The target is a regulator from Pseudovibrio.

Target sequence: MTQENERKLSDLIDNGEEPIVYVIVGRGWEEDEGEAEDAIPFNIILTAVDDDSAIRRSLEALGEQGYASAELDQIGLVTEEPDEPTLADAYRDALAGNVAIISFKEG

Starting nanobody, numbered sequentially along the chain: EVKLVESGGGLVQPGGSLRLSCAASGSLLLFSTNGWYRQTPGKQRDLVADISIEGNTYYGDSVKGRFTISRDNTKNTVYLQMNSLKPEDTAVYYCYGMTSSKRVYWGQGTQVTVSS

The predicted pose of the binder on its target:
């Protein structure tokens, strides 16, 4: 538990900043012992108060997807709505408090 | 290959206690974080508790003060001690482990039923 975990959305609003959204980029395997090429890439877009909370919410969401294992490759902040329509929709869902998962199962 | 296997689930009366175990097929030292989440029928999965390799713990609000997570590196097992159980704690409990490189593994789950 850190001092940074105590920062709140109200602090960001008071400073005139837009709310901060996390993106978690990763890969999941539906089977035990999957090869690297069997991985299903995903993006998770959600809101959280810190990195630890973002990871915890990601794990809840990924567990519901039924993956046997996963790898969280990058954890980043998204400070404005993306241009790409699918990502823009996910960003808006995240601001509404939902967890958006975009899976890239097929080309 | 890393596997996590839960045990210790069962039927218990309200106010009772259970201890869940999560045995790792390899060394727990591979994991920087271990934890538990649960799935209740008709509800979303909740993160129940986790513990870092350094011993730092986190608990969901609904279980704070009643549940205790611990980690025994010599037995390669993570434990969830559940006290003062309530019917709303009825769920399938899944353990997980996350490495320092953020590779995550899930167990298959163990059923806990709290009913009179």
């Amino acid at each position: 538990m850190t001092q940074e975990n105590e920062r709140k959305l109200s602090d960001l609003i008071d400073n005139g900043e837009e709310p901060i959204v996390y993106v978690i980029v990763g890969r999941g395997w539906e089977e035990d012992e999957g090869e690297a090429e069997d991985a299903i890439p995903f993006n998770i877009i959600l809101t959280a108060v810190d990195d630890d909370s973002a990871i915890r919410r990601s794990l809840e969401a990924l567990g519901e997807q039924g993956y046997a294992s996963a790898e969280l490759d990058q954890i980043g902040l998204v400070t404005e709505e993306p241009d790409e329509p699918t990502l823009a929709d996910a960003y808006r869902d995240a601001l509404a408090g939902n967890v958006a998962i975009i899976s890239f199962k097929e080309g | 290959e890393v596997k996590l296997v839960e045990s210790g689930g069962g039927l218990v009366q309200p106010g009772g206690s259970l201890r869940l175990s999560c045995a790792a097929s390899g060394s727990l030292l591979l994991f920087s974080t271990n934890g538990w989440y649960r799935q209740t029928p008709g509800k979303q999965r909740d993160l129940v508790a986790d513990i870092s390799i350094e011993g730092n713990t986190y608990y969901g609000d609904s279980v704070k003060g009643r549940f205790t997570i611990s980690r025994d590196n010599t037995k390669n097992t993570v434990y969830l001690q559940m006290n003062s159980l309530k019917p709303e704690d009825t769920a399938v409990y899944y353990c997980y482990g996350m490495t320092s490189s953020k590779r995550v593994y899930w167990g298959q789950g163990t059923q806990v039923t709290v009913s009179s």

All structures and binding outcomes described here come from a prediction model, not from measurement.

The first mutant, Arg103Tyr/Tyr105Trp, is far less likely to bind than the starting design, by the model. In the starting CDR3, Arg103 lies against target Trp29 and Glu71 and hydrogen-bonds to Ser69, which Tyr105 also touches. The mutant has no reliable placement, so the cost cannot be traced to lost charge or added bulk.

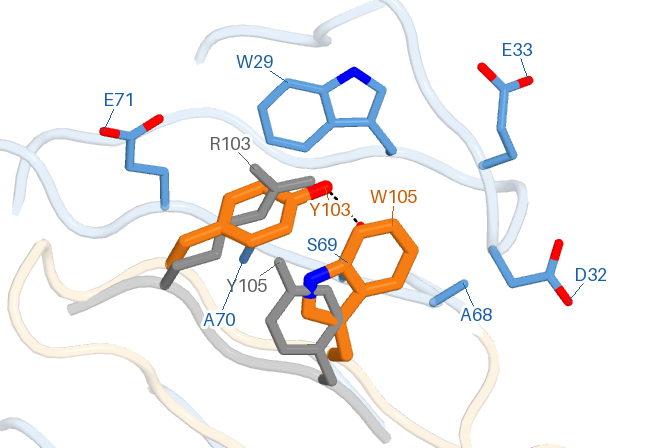
Arg103Tyr/Tyr105Trp near target Trp29, Ser69 and Glu71, with old side chains gray, new ones orange and target residues blue. These views use one predicted model apiece and draw its polar contacts as dashes; only those that persist from model to model count as bonds in the text.

Asp50Arg/Tyr96Lys/Arg103Asn is predicted to impair binding severely, and its position on the target is also uncertain. Asp50 in CDR2 had formed a salt bridge with target Arg56, and Tyr96 in CDR3 had rested on target Leu59. Placing positive charges opposite an arginine and a leucine is plausibly unfavorable.

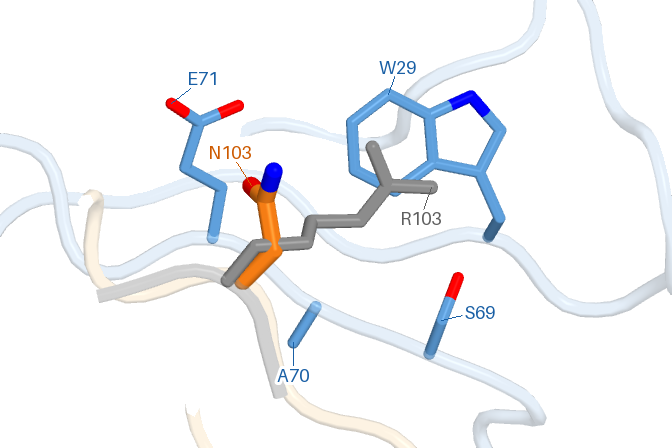
Arg103Asn, laid onto the earlier design's pose, near target Trp29, Ser69 and Glu71.

With Tyr58Phe/Lys102Tyr, predicted affinity rises, and this mutant becomes the best design so far. Phe58 in CDR2 keeps the contact with target Arg56. Tyr102 in CDR3, like the lysine, touches target Ile55 and Leu72 and makes a backbone hydrogen bond with Leu72. A ring may suit these nonpolar neighbors, but the contacts are unchanged and neither swap can be credited alone.

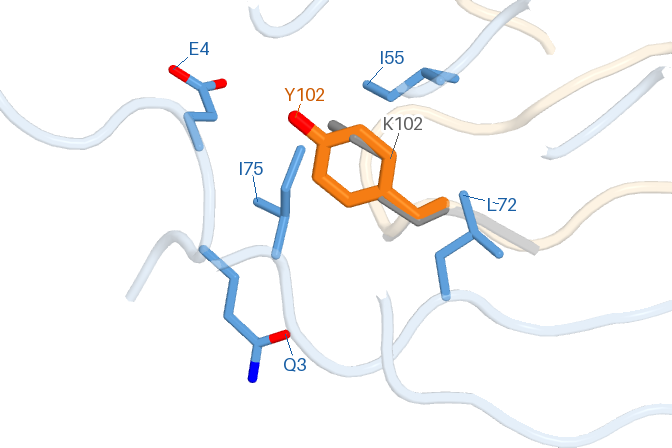
Lys102Tyr beside target Ile55, Leu72 and Ile75.

Phe58Ile/Tyr105Met scores far below the best design so far. Ile58 still meets target Arg56, but the binder's framework Leu47 no longer does, and Met105 only grazes target Ala68 and Ser69. Looser packing at either site could contribute.

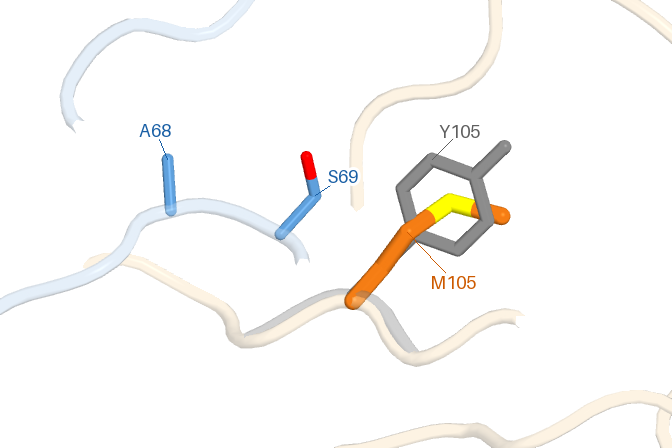
Tyr105Met beside target Ala68 and Ser69.

For Phe58Ser/Tyr102Leu, predicted affinity falls sharply. The short serine scarcely reaches target Arg56, while Leu102 holds on to target Leu72 but loses Ile55. A phenyl ring can lie along an arginine side chain, and serine offers no comparable surface.

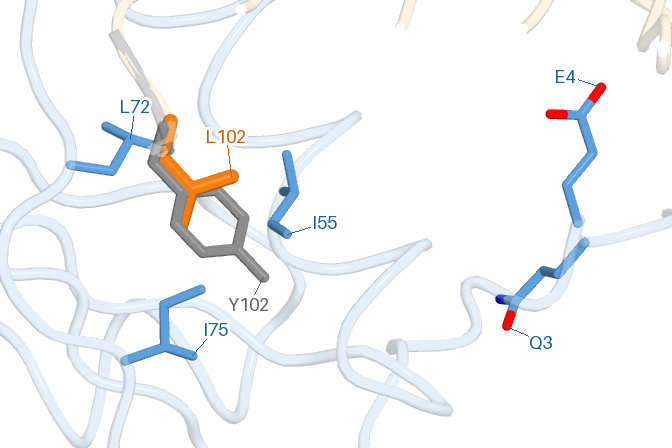
Tyr102Leu beside target Ile55, Leu72 and Ile75.

Ser52Thr/Ile53Leu/Tyr102Arg leaves predicted binding about level, and the swaps are not kept. CDR2 positions 52 and 53 make no lasting target contact before or after. Arg102 retains the backbone bond and packing with target Leu72, and trades Ile55 for Ile75. This position therefore seems to need neither a ring nor contact with Ile55.

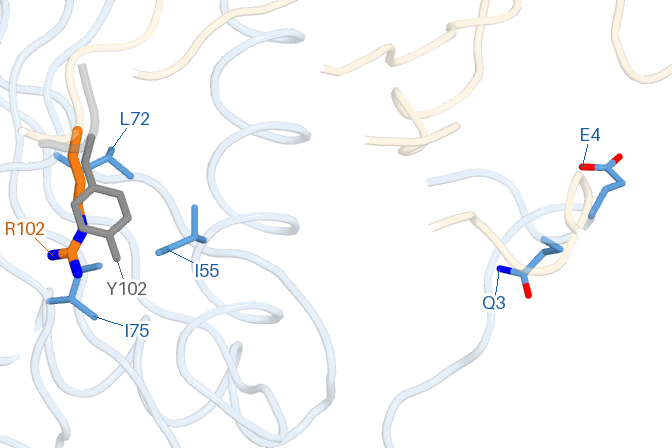
Tyr102Arg beside target Ile55, Leu72 and Ile75.

The single swap Asp50Glu is predicted to impair binding. Glutamate preserves the salt bridge with target Arg56 and adds packing against it, so the contacts do not explain the loss. The longer, more flexible side chain may simply fit this spacing less well.

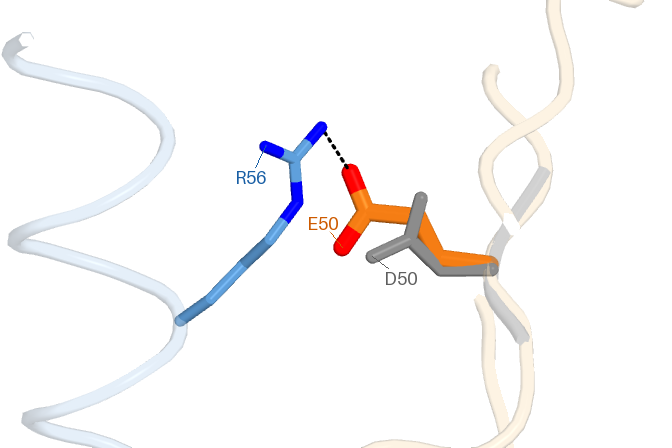
Asp50Glu beside target Arg56.

Phe58Met/Arg103Lys/Tyr105Leu scores below the best design so far. Met58 and Leu105 still touch target Arg56 and Ser69, respectively. Lys103 stays against target Glu71 but lacks the arginine's contact with Trp29 and hydrogen bond to Ser69. Conserving the positive charge is not enough in this combination.

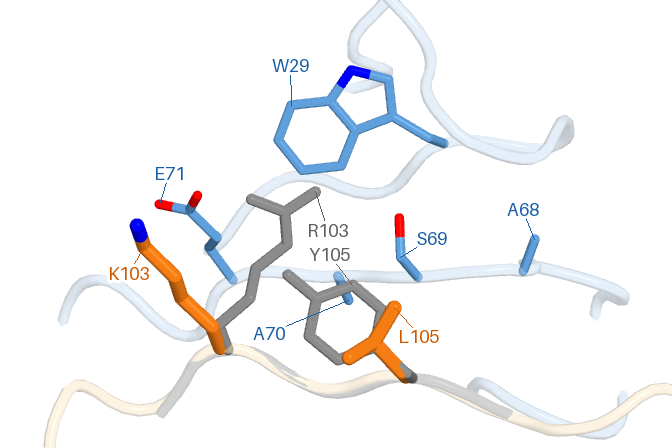
Arg103Lys/Tyr105Leu near target Trp29, Ser69 and Glu71.

Glu54Asp/Phe58Gly/Tyr102Leu is much less likely to bind, by the model. Position 54 in CDR2 has no stable target contact with either acid. Glycine leaves target Arg56 without its partner at 58, and Leu102 again touches only target Leu72. Because Arg102 also gives up Ile55 with no apparent cost, the missing ring at 58 is the likelier cause, though leucine may contribute.

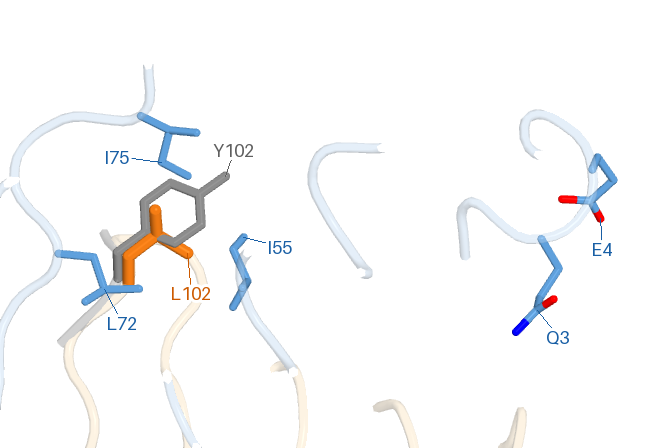
Tyr102Leu beside target Ile55, Leu72 and Ile75.

With Tyr96Phe/Tyr102Phe, which removes a hydroxyl from each ring, predicted affinity falls. Phe96 remains on target Leu59, and Phe102 keeps target Leu72 while shifting from Ile55 to Ile75. The tolerated Arg102 makes the same shift, so these contacts leave the decline unexplained.

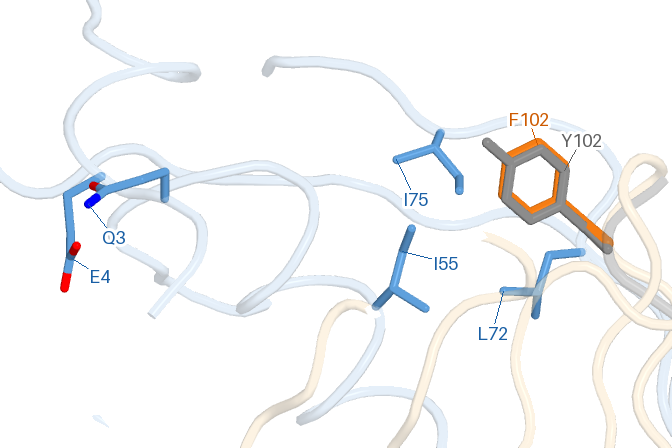
Tyr102Phe beside target Ile55, Leu72 and Ile75.

Phe58Leu/Arg103Trp/Tyr105Thr is predicted to impair binding greatly. Leu58 still touches target Arg56, but binder Leu47 loses that contact. Trp103 rests on target Ser69, leaving Trp29 and Glu71. A new hydrogen bond from Thr105 to the backbone of target Ala68, and new contacts from framework Lys3 to target Asp32 and Glu33, evidently do not compensate.

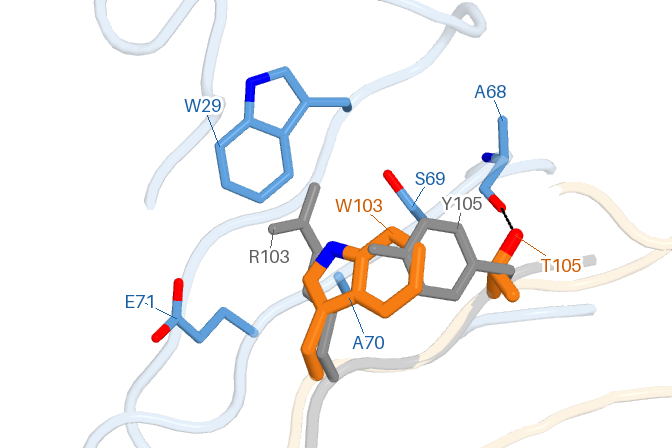
Arg103Trp/Tyr105Thr near target Trp29, Ala68, Ser69 and Glu71.

Asn56Asp/Phe58Tyr/Tyr102Lys scores below the best design so far. It restores the starting residues at 58 and 102, with their original contacts to target Arg56, Ile55 and Leu72. Binder position 56 in CDR2 makes no steady contact in either form, so the loss probably reflects undoing the earlier gain.

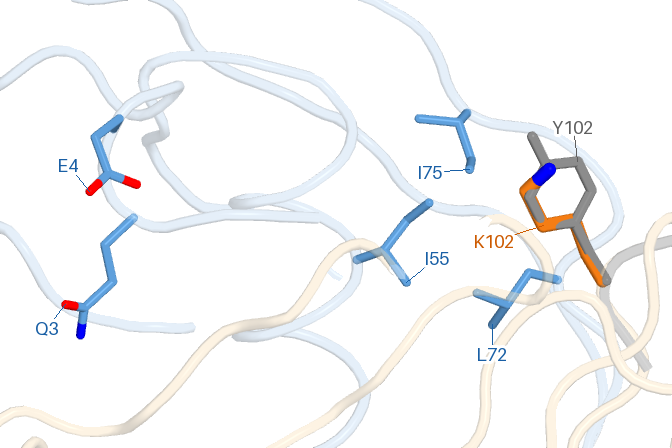
Tyr102Lys beside target Ile55, Leu72 and Ile75.

For Phe58Thr/Ser101Met/Val104Tyr, predicted affinity drops steeply, and the model finds no dependable pose. In CDR3, Ser101 had only brushed target Glu71 and Leu72, whereas Val104 had sat against target Leu59 and made a backbone hydrogen bond with Ala70. Tyrosine might crowd that pairing, although the ring at 58 is lost too.

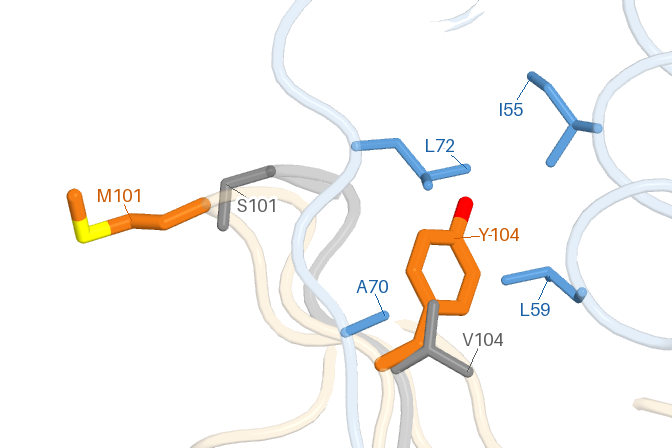
Ser101Met/Val104Tyr near target Ile55, Leu59, Ala70 and Leu72.

Tyr96Leu is predicted to improve binding and is carried into the best design so far. Leucine keeps the contact with target Leu59, and binder Val104 now also packs against target Ala70. The swap is made alone, so the gain is its own. A smaller aliphatic side chain may fit the helix while letting CDR3 settle closer to the target strand.

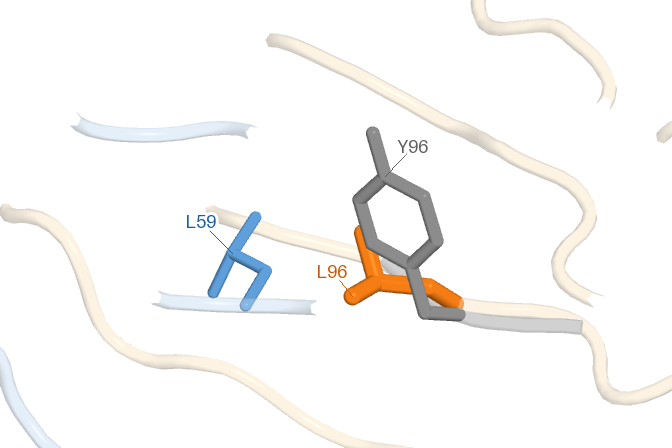
Tyr96Leu beside target Leu59.

Leu28Asn/Arg103His/Tyr105Glu scores above the Leu96 design and replaces it as the best design so far. Position 28 in CDR1 has no steady target contact either way. Arg103 by this stage only packs against target Glu71, whereas His103 also hydrogen-bonds to it. Glu105 leaves target Ser69 and lies near Asp32, a like charge that would ordinarily repel it. The histidine bond is a plausible source of the gain, but no mutant isolates it.

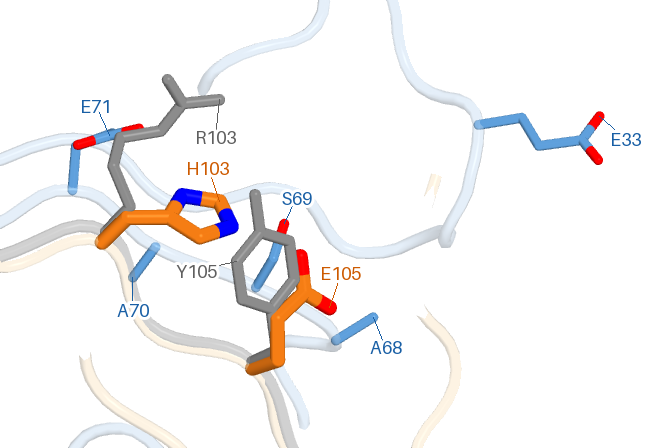
Arg103His/Tyr105Glu near target Glu33, Ser69 and Glu71.

Phe58Met/Met98Gln is less likely to bind, by the model. Met58 maintains contact with target Arg56. In CDR3, Met98 had packed against target Ile55, but Gln98 only skims Ile55 and Leu59, and binder Val104 loses its packing on Ala70. A polar amide probably suits this hydrophobic patch poorly.

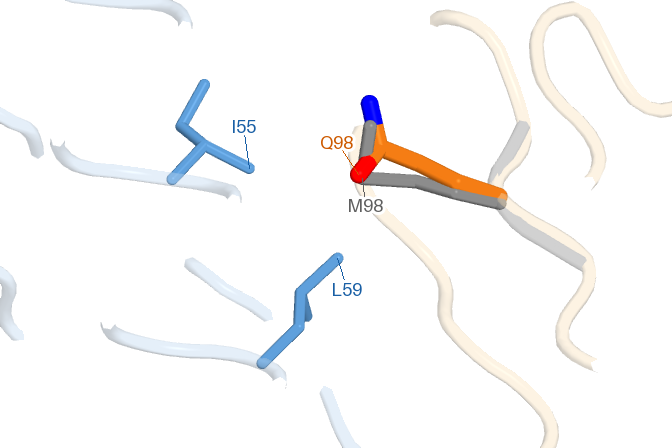
Met98Gln beside target Ile55 and Leu59.

Phe58Leu/Leu96Ala/His103Phe scores far below the best design so far. Leu58 still meets target Arg56, but Ala96 no longer reaches Leu59. Phe103, which cannot donate the hydrogen bond to target Glu71, rests on Ser69 instead, and binder Tyr102 loses a contact it had acquired with Ile75. The benefit of shrinking position 96 appears to have a limit, though the other swaps may share the cost.

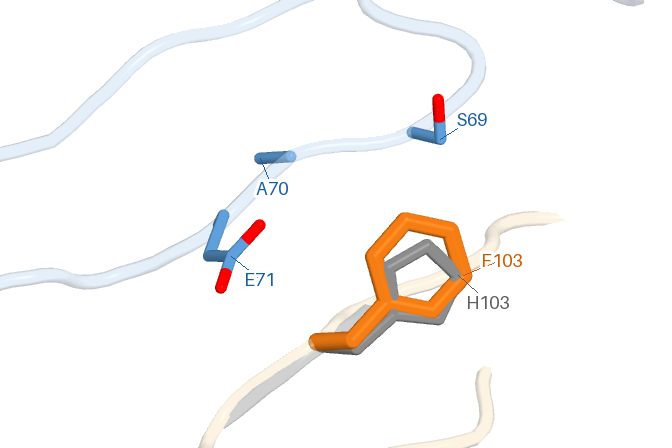
His103Phe beside target Ser69, Ala70 and Glu71.

The best design overall carries Leu28Asn/Tyr58Phe/Tyr96Leu/Lys102Tyr/Arg103His/Tyr105Glu. Its predicted binding is far better than that of the starting nanobody, and its interface is modelled with confidence.

Final sequence: EVKLVESGGGLVQPGGSLRLSCAASGSNLLFSTNGWYRQTPGKQRDLVADISIEGNTFYGDSVKGRFTISRDNTKNTVYLQMNSLKPEDTAVYYCLGMTSSYHVEWGQGTQVTVSS

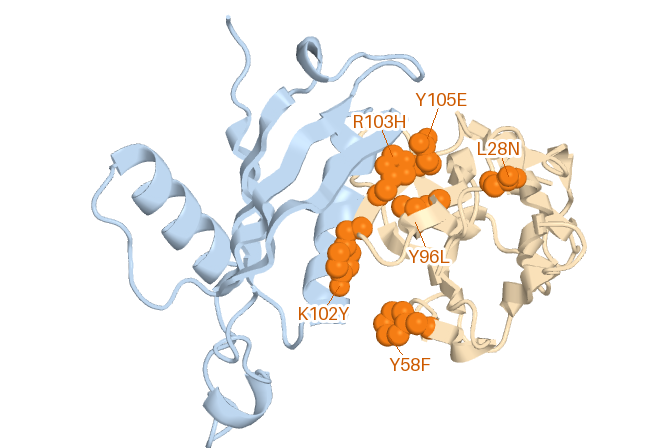
The whole final complex, with the target pale blue, the binder pale orange and side chains that differ from the start as orange spheres.

The predictions favor a binder that pairs with the target's strand while covering the adjacent helix. Binder residues 102, 104 and 106 make backbone hydrogen bonds with target Leu72, Ala70 and Ala68. Framework Trp106 spans helix and strand, and Arg45 and Leu47 hold the helix at Glu60, Gly63 and Glu64, although these residues were never varied.

Around target Ile55 and Leu59, the favored side chains are nonpolar and moderate in size: Leu96, Met98 and Val104. At target Arg56, the model prefers the short acid Asp50, accompanied by Phe58. Position 102 accepts tyrosine or, apparently, arginine against target Leu72, and His103 supplies a hydrogen bond to target Glu71. Position 105 seems not to need a ring, but there is no evidence that its glutamate helps.

The changes to avoid are lengthening or reversing the charge at 50, replacing the ring at 58, placing polar or very small residues against the hydrophobic patch, and introducing bulky aromatics at 103 or 104. Only the preferences for Asp50 over glutamate and Leu96 over tyrosine rest on single swaps, and the rest are inferred from combined mutants.